# Substitutions in a nanobody against a Pontibacter STAS/SEC14 domain-containing protein

The target is a STAS/SEC14 domain-containing protein from Pontibacter, or possibly one domain of it.

Target sequence: MILYSDHIIRLEYDPACDLLLTSLTVAREYDVKEVRSAFLSIITHVNEYNITSLLLDFTRNTLDLQAGEYKVTVAQLTVGLLQTSLRKVARVSTADPIREEKIASMLQDIQTAVPLPIQVKMFPTKEAALQWLLGA

Starting nanobody, numbered sequentially rather than by an antibody scheme: QVQLVESGGGVVQPGRSLRLSCAASGFTLETLASGWYRQAPGKQRELVASIRRAGNRTNYADSVKGRFTISRDNSKNTMYLQMNSLKPEDTAVYYCAKIVIEDGDLLKYWGQGTQVTVSS

Computed backbone of the complex, before any changes:
Amino acid sequence: MILYSDHIIRLEYDPACDLLLTSLTVAREYDVKEVRSAFLSIITHVNEYNITSLLLDFTRNTLDLQAGEYKVTVAQLTVGLLQTSLRKVARVSTADPIREEKIASMLQDIQTAVPLPIQVKMFPTKEAALQWLLGA
Amino acid sequence: QVQLVESGGGVVQPGRSLRLSCAASGFTLETLASGWYRQAPGKQRELVASIRRAGNRTNYADSVKGRFTISRDNSKNTMYLQMNSLKPEDTAVYYCAKIVIEDGDLLKYWGQGTQVTVSS
């Protein structure tokens, strides 16, 4: 069922799988403020529904990452997830290897600074991500 | 073709037990989760119990915890709902569902439902 949808993000909830599916609604460049807004919406709904599994499909975001401001924003939002029931996060990777290297490095730094009880993995497809979140 | 058939519904007195069965056929895709839902007259369909393939992880609605048990028998391709200590508020049509991944999306397949009536 759709919990939330606007011109930035779509949130779909499956209670049988205890899963929140998240995606960007339009393929474009999203700035850091828009990404922060989307992530805050995700945290709010994870909390409200006590969600344990999260799929992040932000592959439609073409924003050129700015290291400092973006990293701080992601770190602050990552701390927000620590106060939730979240256990697994699967992120669908983009086809841009430079972008993916930057994101992987950023997540490594955050996880070193803030120990997470949450498993975070990257997947090249939505199908692979769903299979990991829900099964074998 | 994909088919789910529920059975085991009926009329029972409060405090008694029923066991629902859901026989599945025609599924070629791996089932990631299965569940029992119920719909009382004038209400929306709600999740009662679910079981995920990995780890046999189960989840229950608060109203049925400790009274209902979901299980499966993979050799018979059948899922069960054991309903103990039944109450009048458990009266509903019970549906089984299977959740699969198809073309990168979650799809939910439904049975036709079986009536459970709890009355004195």

All structures and binding outcomes here are computed predictions, not measurements.

## I99L + G104A

In the binder's CDR3, Ile99 rests against target Cys17, and Gly104 grazes target Lys126, Glu127 and Leu130. What do leucine and alanine do here?

Computed binding goes down, and no reliable pose emerges. Both substitutions are small, so this loop may be sensitive to shape.

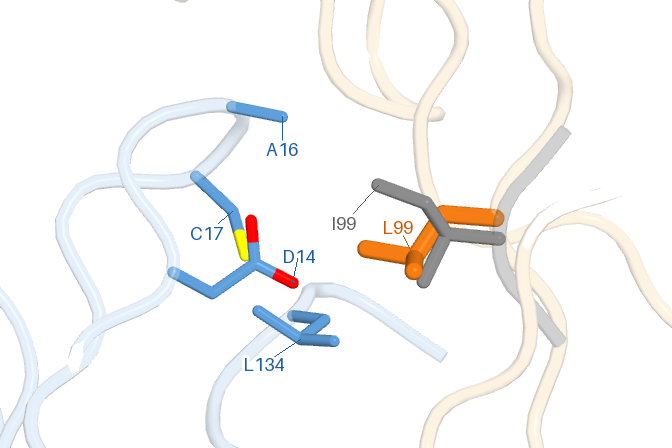
I99L near target Asp14, Ala16, Cys17 and Leu134, with the old side chain gray, the new one orange and target residues blue. In every panel, a dashed line is a polar contact in that particular model; the text counts only contacts that most of the models share.

## N59Y + L106Y

Binder Asn59 in CDR2 brushes target Pro15, while Leu106 in CDR3 lies against target Asp14. How do two tyrosines fare?

They are expected to hurt. The variant cannot be placed with confidence, perhaps because one ring is too bulky.

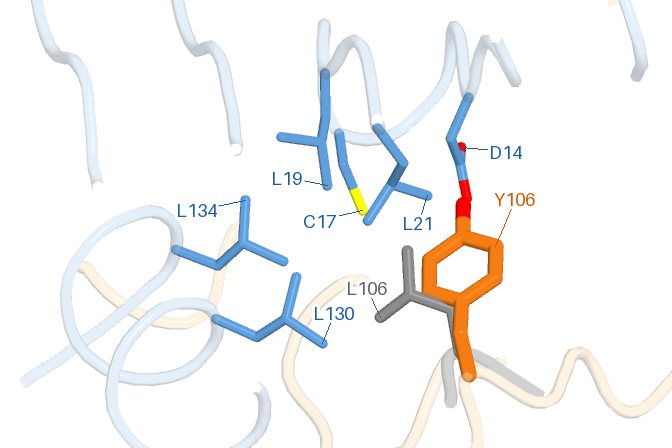
L106Y, laid onto the earlier pose, near target Asp14, Cys17, Leu130 and Leu134.

## S50T + G104P

Binder Ser50 in CDR2 touches target Ala16 and hydrogen-bonds to its backbone. What if it becomes threonine, and Gly104, beside the target helix, becomes proline?

Computed binding falls, leaving the pose uncertain. Threonine's extra methyl might crowd Ala16, or proline might restrict CDR3.

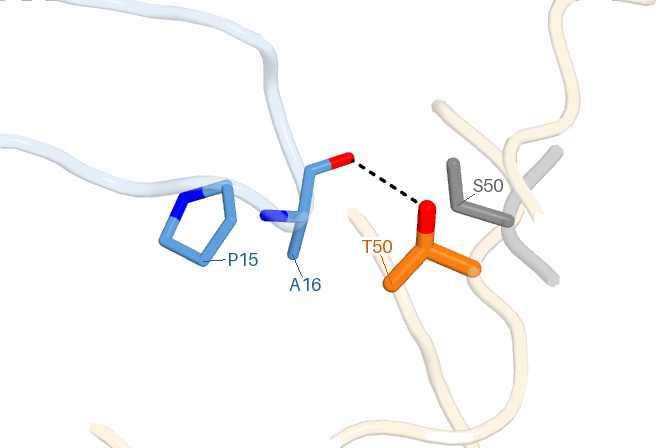
S50T beside target Pro15 and Ala16.

## S50R + R52K

Binder Ser50 and Arg52 meet the target loop at Ala16 and Cys17, respectively. What happens with arginine and lysine in their places?

This pair is expected to hurt and yields no dependable pose. Arginine may be too long to reproduce serine's close hydrogen bond.

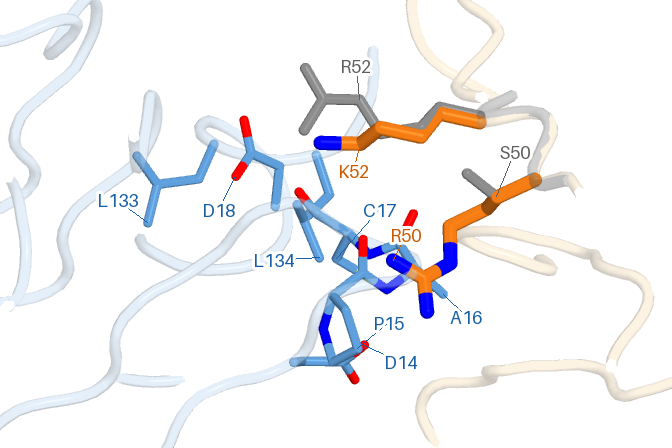
S50R + R52K, laid onto the earlier pose, near target Ala16, Cys17, Asp18 and Leu134.

## L32V + I99V

Binder Leu32 in CDR1 leans on target Leu134, and Ile99 on target Cys17. What comes of trimming both to valine?

Computed binding drops, with no clear placement. The shorter side chains may fall short of their nonpolar partners.

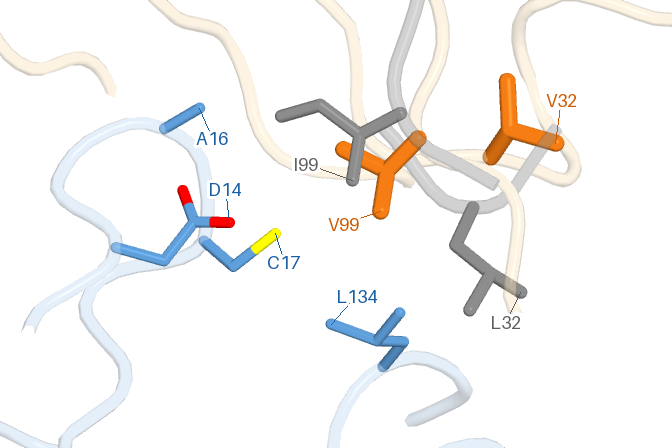
L32V + I99V near target Asp14, Ala16, Cys17 and Leu134.

## S50R + G104Y

Binder Ser50 bonds to target Ala16, while Gly104 skims the target helix around Glu127. How does the design respond to arginine and tyrosine?

The substitutions are expected to hurt. Added bulk is a possible cause, but there are no trustworthy contacts to explain it.

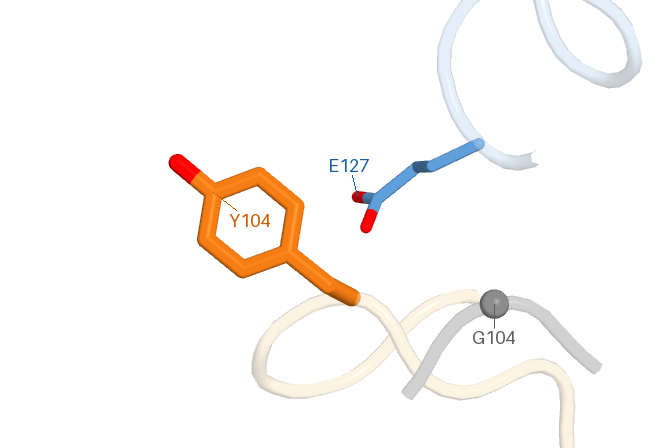
G104Y, laid onto the earlier pose, beside target Glu127.

## A33V + E102R

Binder Ala33 in CDR1 only just reaches target Ala16 and Cys17, and Glu102 in CDR3 has no consistent partner. What do valine and arginine bring?

Computed binding goes up sharply, and both substitutions carry forward in the best design so far. Val33 nestles against Ala16 and Cys17, while Arg102 grazes target Glu127. The binder's Gly104 backbone gains a hydrogen bond to Glu127, and its Lys108 a salt bridge with target Asp14, though its Ala54 leaves target Gly135.

Valine plausibly fills a small gap, and reversing the charge at 102 may ease the approach to acidic Glu127. Neither substitution can be credited alone.

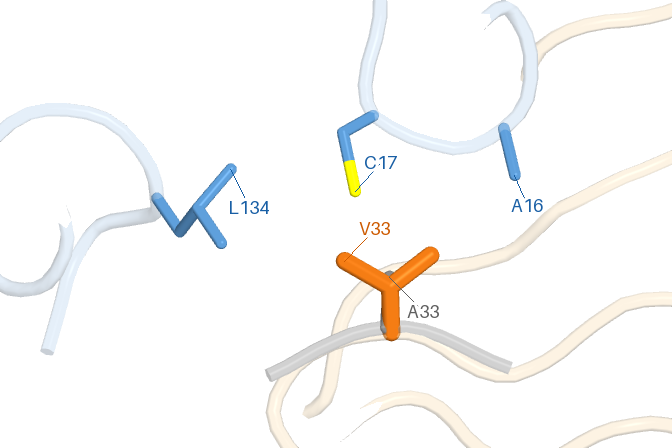
A33V near target Ala16, Cys17 and Leu134.

## V33L + I101D

Binder Val33 now sits against target Ala16 and Cys17, and Ile101 in CDR3 spans target Glu127, Leu130, Gln131 and Leu134. What about leucine and aspartate?

They are expected to hurt badly, and the pose becomes unreliable. Aspartate would put a negative charge beside two leucines and a glutamate, probably a poor match, though Leu33 may also crowd its site.

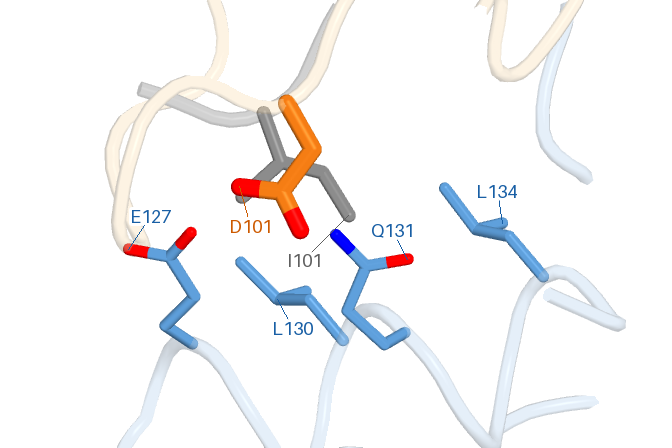
I101D, laid onto the earlier pose, near target Glu127, Leu130, Gln131 and Leu134.

## S50V + G104K

Binder Ser50 hydrogen-bonds to target Ala16, and the Gly104 backbone to target Glu127. Which way do valine and lysine move the prediction?

Computed binding goes far down, with no credible pose. Valine lacks serine's hydroxyl, and lysine may disfavor a backbone shape that glycine allows.

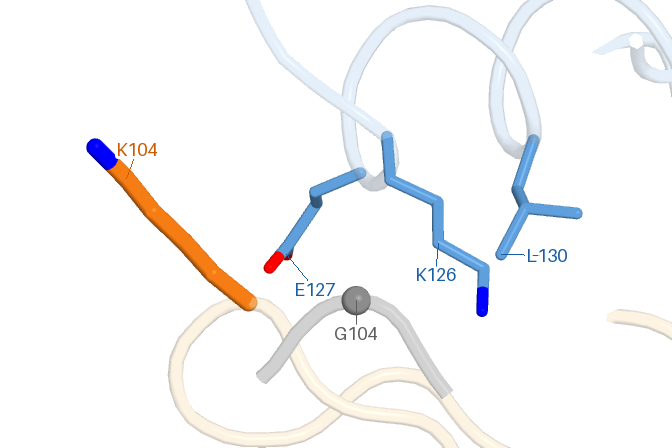
G104K, laid onto the earlier pose, near target Lys126, Glu127 and Leu130.

## L32Y + V33I

Binder Leu32 contacts target Leu134, and Val33 contacts target Ala16 and Cys17. What follows from enlarging both, to tyrosine and isoleucine?

The change is expected to hurt. Tyr32 finds no stable partner, and Ile33 meets Leu134 instead of the target loop. Binder Arg52 also loses its packing against Leu134 and its bond to the target Leu133 backbone, suggesting that extra bulk in CDR1 disturbs CDR2.

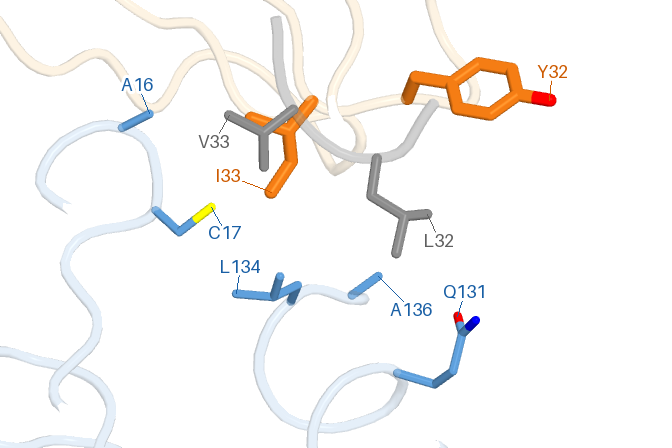
L32Y + V33I near target Ala16, Cys17, Gln131 and Leu134.

## R57Y + G104Y

Binder Arg57 in CDR2 forms a salt bridge with target Asp18 and both touches and hydrogen-bonds to target Thr52. Binder Gly104 bonds to target Glu127. What if each becomes tyrosine?

Computed binding falls steeply, and placement is uncertain. Tyrosine cannot supply the salt bridge, and a ring at 104 may distort CDR3.

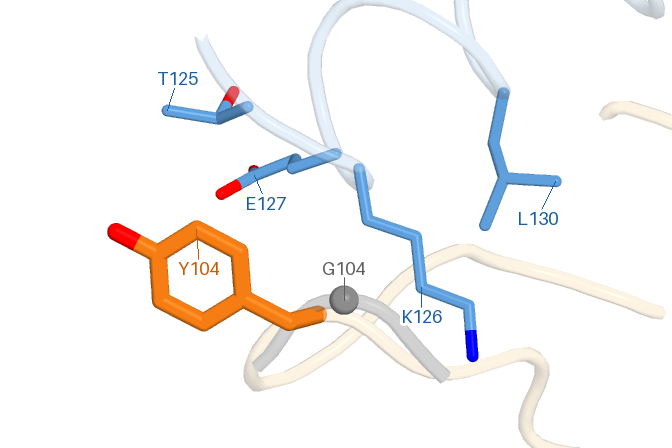
G104Y near target Thr125, Lys126, Glu127 and Leu130.

## S50Q + R52Y

Two binder side chains hydrogen-bond to the target backbone: Ser50 at Ala16, and Arg52 at Cys17, Leu133 and Leu134. How do glutamine and tyrosine compare?

They are expected to hurt greatly, with no convincing pose. Tyrosine cannot donate several hydrogen bonds as arginine does, and glutamine may be too long for position 50.

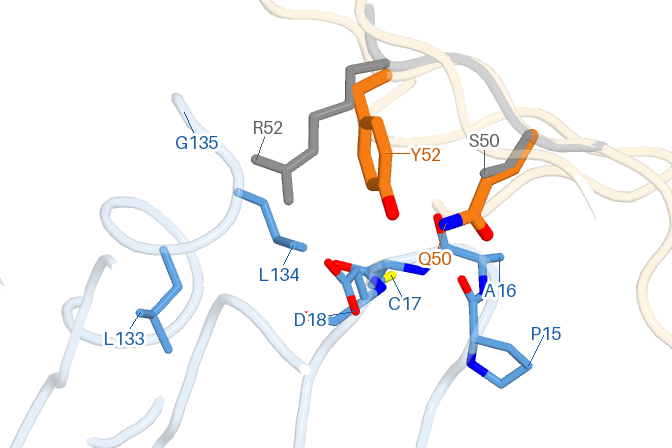
S50Q + R52Y, laid onto the earlier pose, near target Ala16, Cys17, Leu133 and Leu134.

## L32V + R57G

Binder Leu32 touches target Leu134, while Arg57 engages target Asp18 and Thr52. What results from shrinking them to valine and glycine?

Computed binding declines. Neither new residue keeps a lasting contact, and binder Arg52 no longer rests against Leu134. A new hydrogen bond from binder Asn59 to the target Pro15 backbone apparently does not offset these losses.

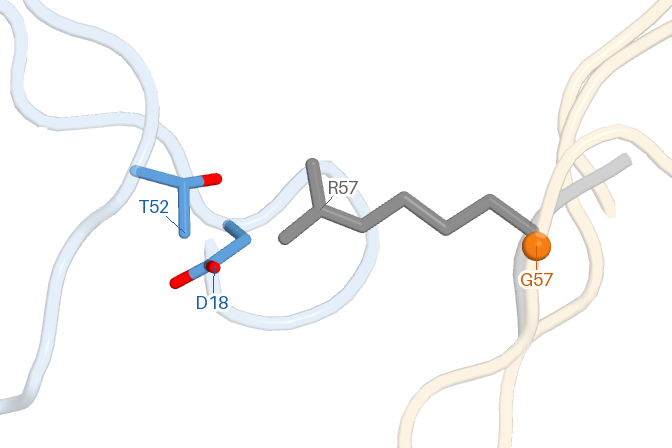
R57G beside target Asp18 and Thr52.

## R52L + I99M

Binder Arg52 bridges the target's loop and helix, and Ile99 adjoins target Cys17. How do leucine and methionine perform?

Computed binding plunges, and no pose is dependable. Leucine's side chain cannot hydrogen-bond, a likely cost, while flexible methionine may fit Cys17 less well.

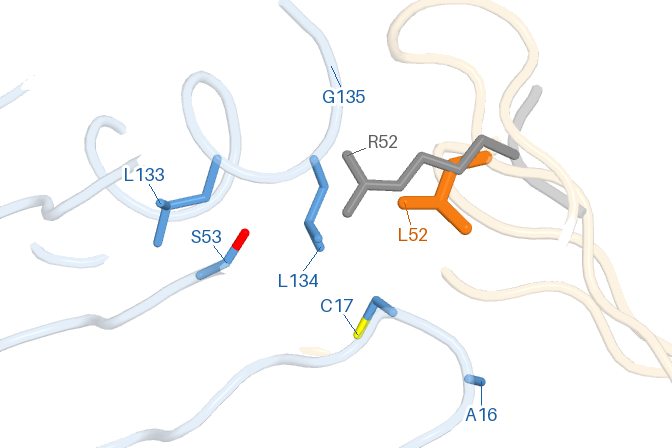
R52L near target Cys17, Ser53, Leu133 and Leu134.

## D105H + K108Y

CDR3 makes two salt bridges, from Asp105 to target Lys126 and from Lys108 to target Asp14. What happens when histidine and tyrosine take over?

The pair is expected to help, and this variant becomes the best design so far. His105 only brushes target Leu130, but Tyr108 lies against Asp14 and hydrogen-bonds to it. The binder's framework Tyr37 also gains contact with target Ala16. The added packing may outweigh the salt bridges, which often contribute little when exposed to water, but the two substitutions' effects cannot be separated.

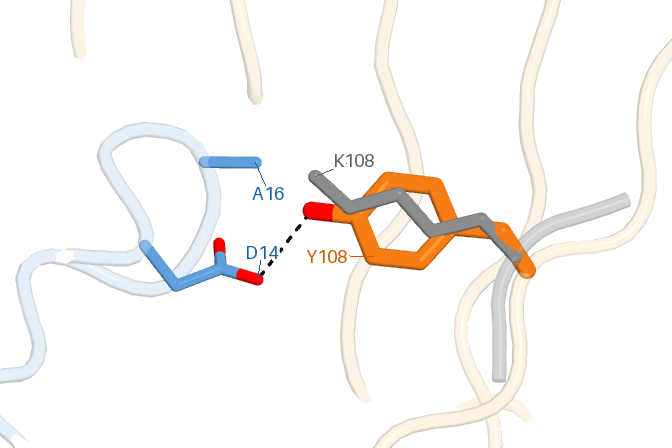
K108Y beside target Asp14 and Ala16.

## G104T + H105V

Binder Gly104 bonds through its backbone to target Glu127, and His105 lightly touches target Leu130. What do threonine and valine change?

Computed binding goes down. Thr104 meets target Lys126, Val105 has no regular partner, and the backbone bonds to Glu127 from binder positions 103 and 104 disappear. Two β-branched residues may reshape this turn.

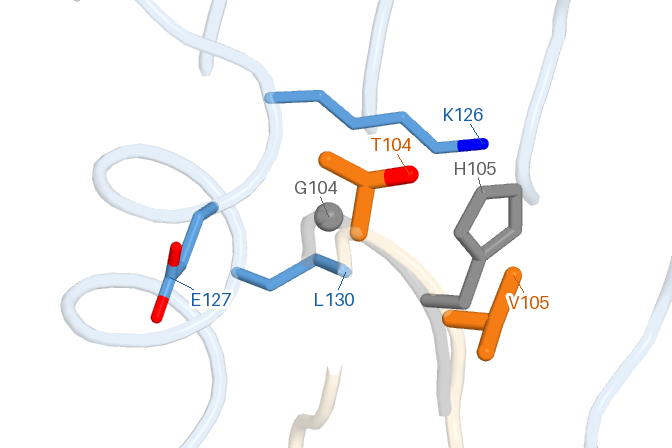
G104T + H105V near target Lys126, Glu127 and Leu130.

## L32Y + L107E

Binder Leu32 now rests on target Gln131 and Leu134, while Leu107 in CDR3 makes no sustained target contact. What is the effect of tyrosine and glutamate?

Together they are expected to hurt, and neither holds a target contact. Binder Arg53 gains packing against target Leu134 and Gly135, but binder Val33 and Tyr37 lose theirs against target Ala16, as does Tyr108 against target Asp14. This suggests a shift away from the target loop.

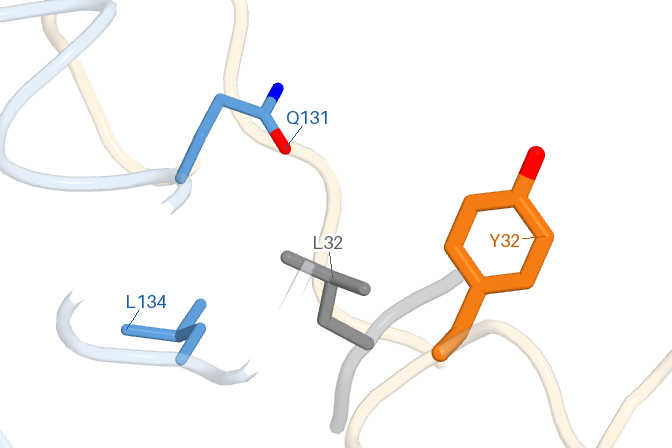
L32Y beside target Gln131 and Leu134.

## A33V + E102R + D105H + K108Y

The best design overall carries these four substitutions. Its computed binding is far above that of the starting nanobody, and its interface is confidently predicted.

Final sequence: QVQLVESGGGVVQPGRSLRLSCAASGFTLETLVSGWYRQAPGKQRELVASIRRAGNRTNYADSVKGRFTISRDNSKNTMYLQMNSLKPEDTAVYYCAKIVIRDGHLLYYWGQGTQVTVSS

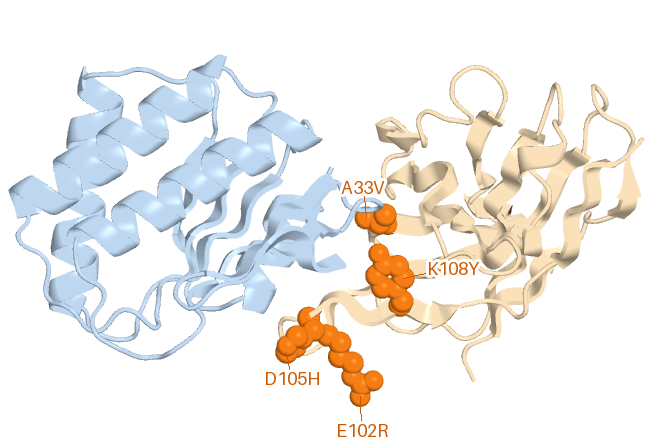
The final complex, with the target pale blue, the binder pale orange and side chains that differ from the start as orange spheres.

## What this target wants from a binder

The predictions favor a binder that holds both the target's Asp14 to Asp18 stretch and its Lys126 to Leu134 helix. Because substitutions come in pairs, preferences at single positions are inferences.

Closely fitted nonpolar binder side chains supply much of the packing: Val33, Leu47 and Ile99 against the target loop, Leu32 and Ile101 against the helix, and Leu106 between the two regions. Binder Tyr37 and Tyr108 add rings against target Ala16 and Asp14.

For polar contacts, the predictions favor a small hydroxyl at binder position 50, arginine at 52 for the target backbone, and arginine at 57 for target Asp18 and Thr52, despite the like charge of target Arg87 nearby. They also favor glycine at 104, where the CDR3 backbone bonds to target Glu127. Binder Arg102 and His105 accompany gains but make little direct contact.

The predictions disfavor enlarging binder residues 50 or 104, going beyond valine at 33, reshaping Leu32 or Ile99, placing a negative charge at 101, and replacing Arg52 or Arg57.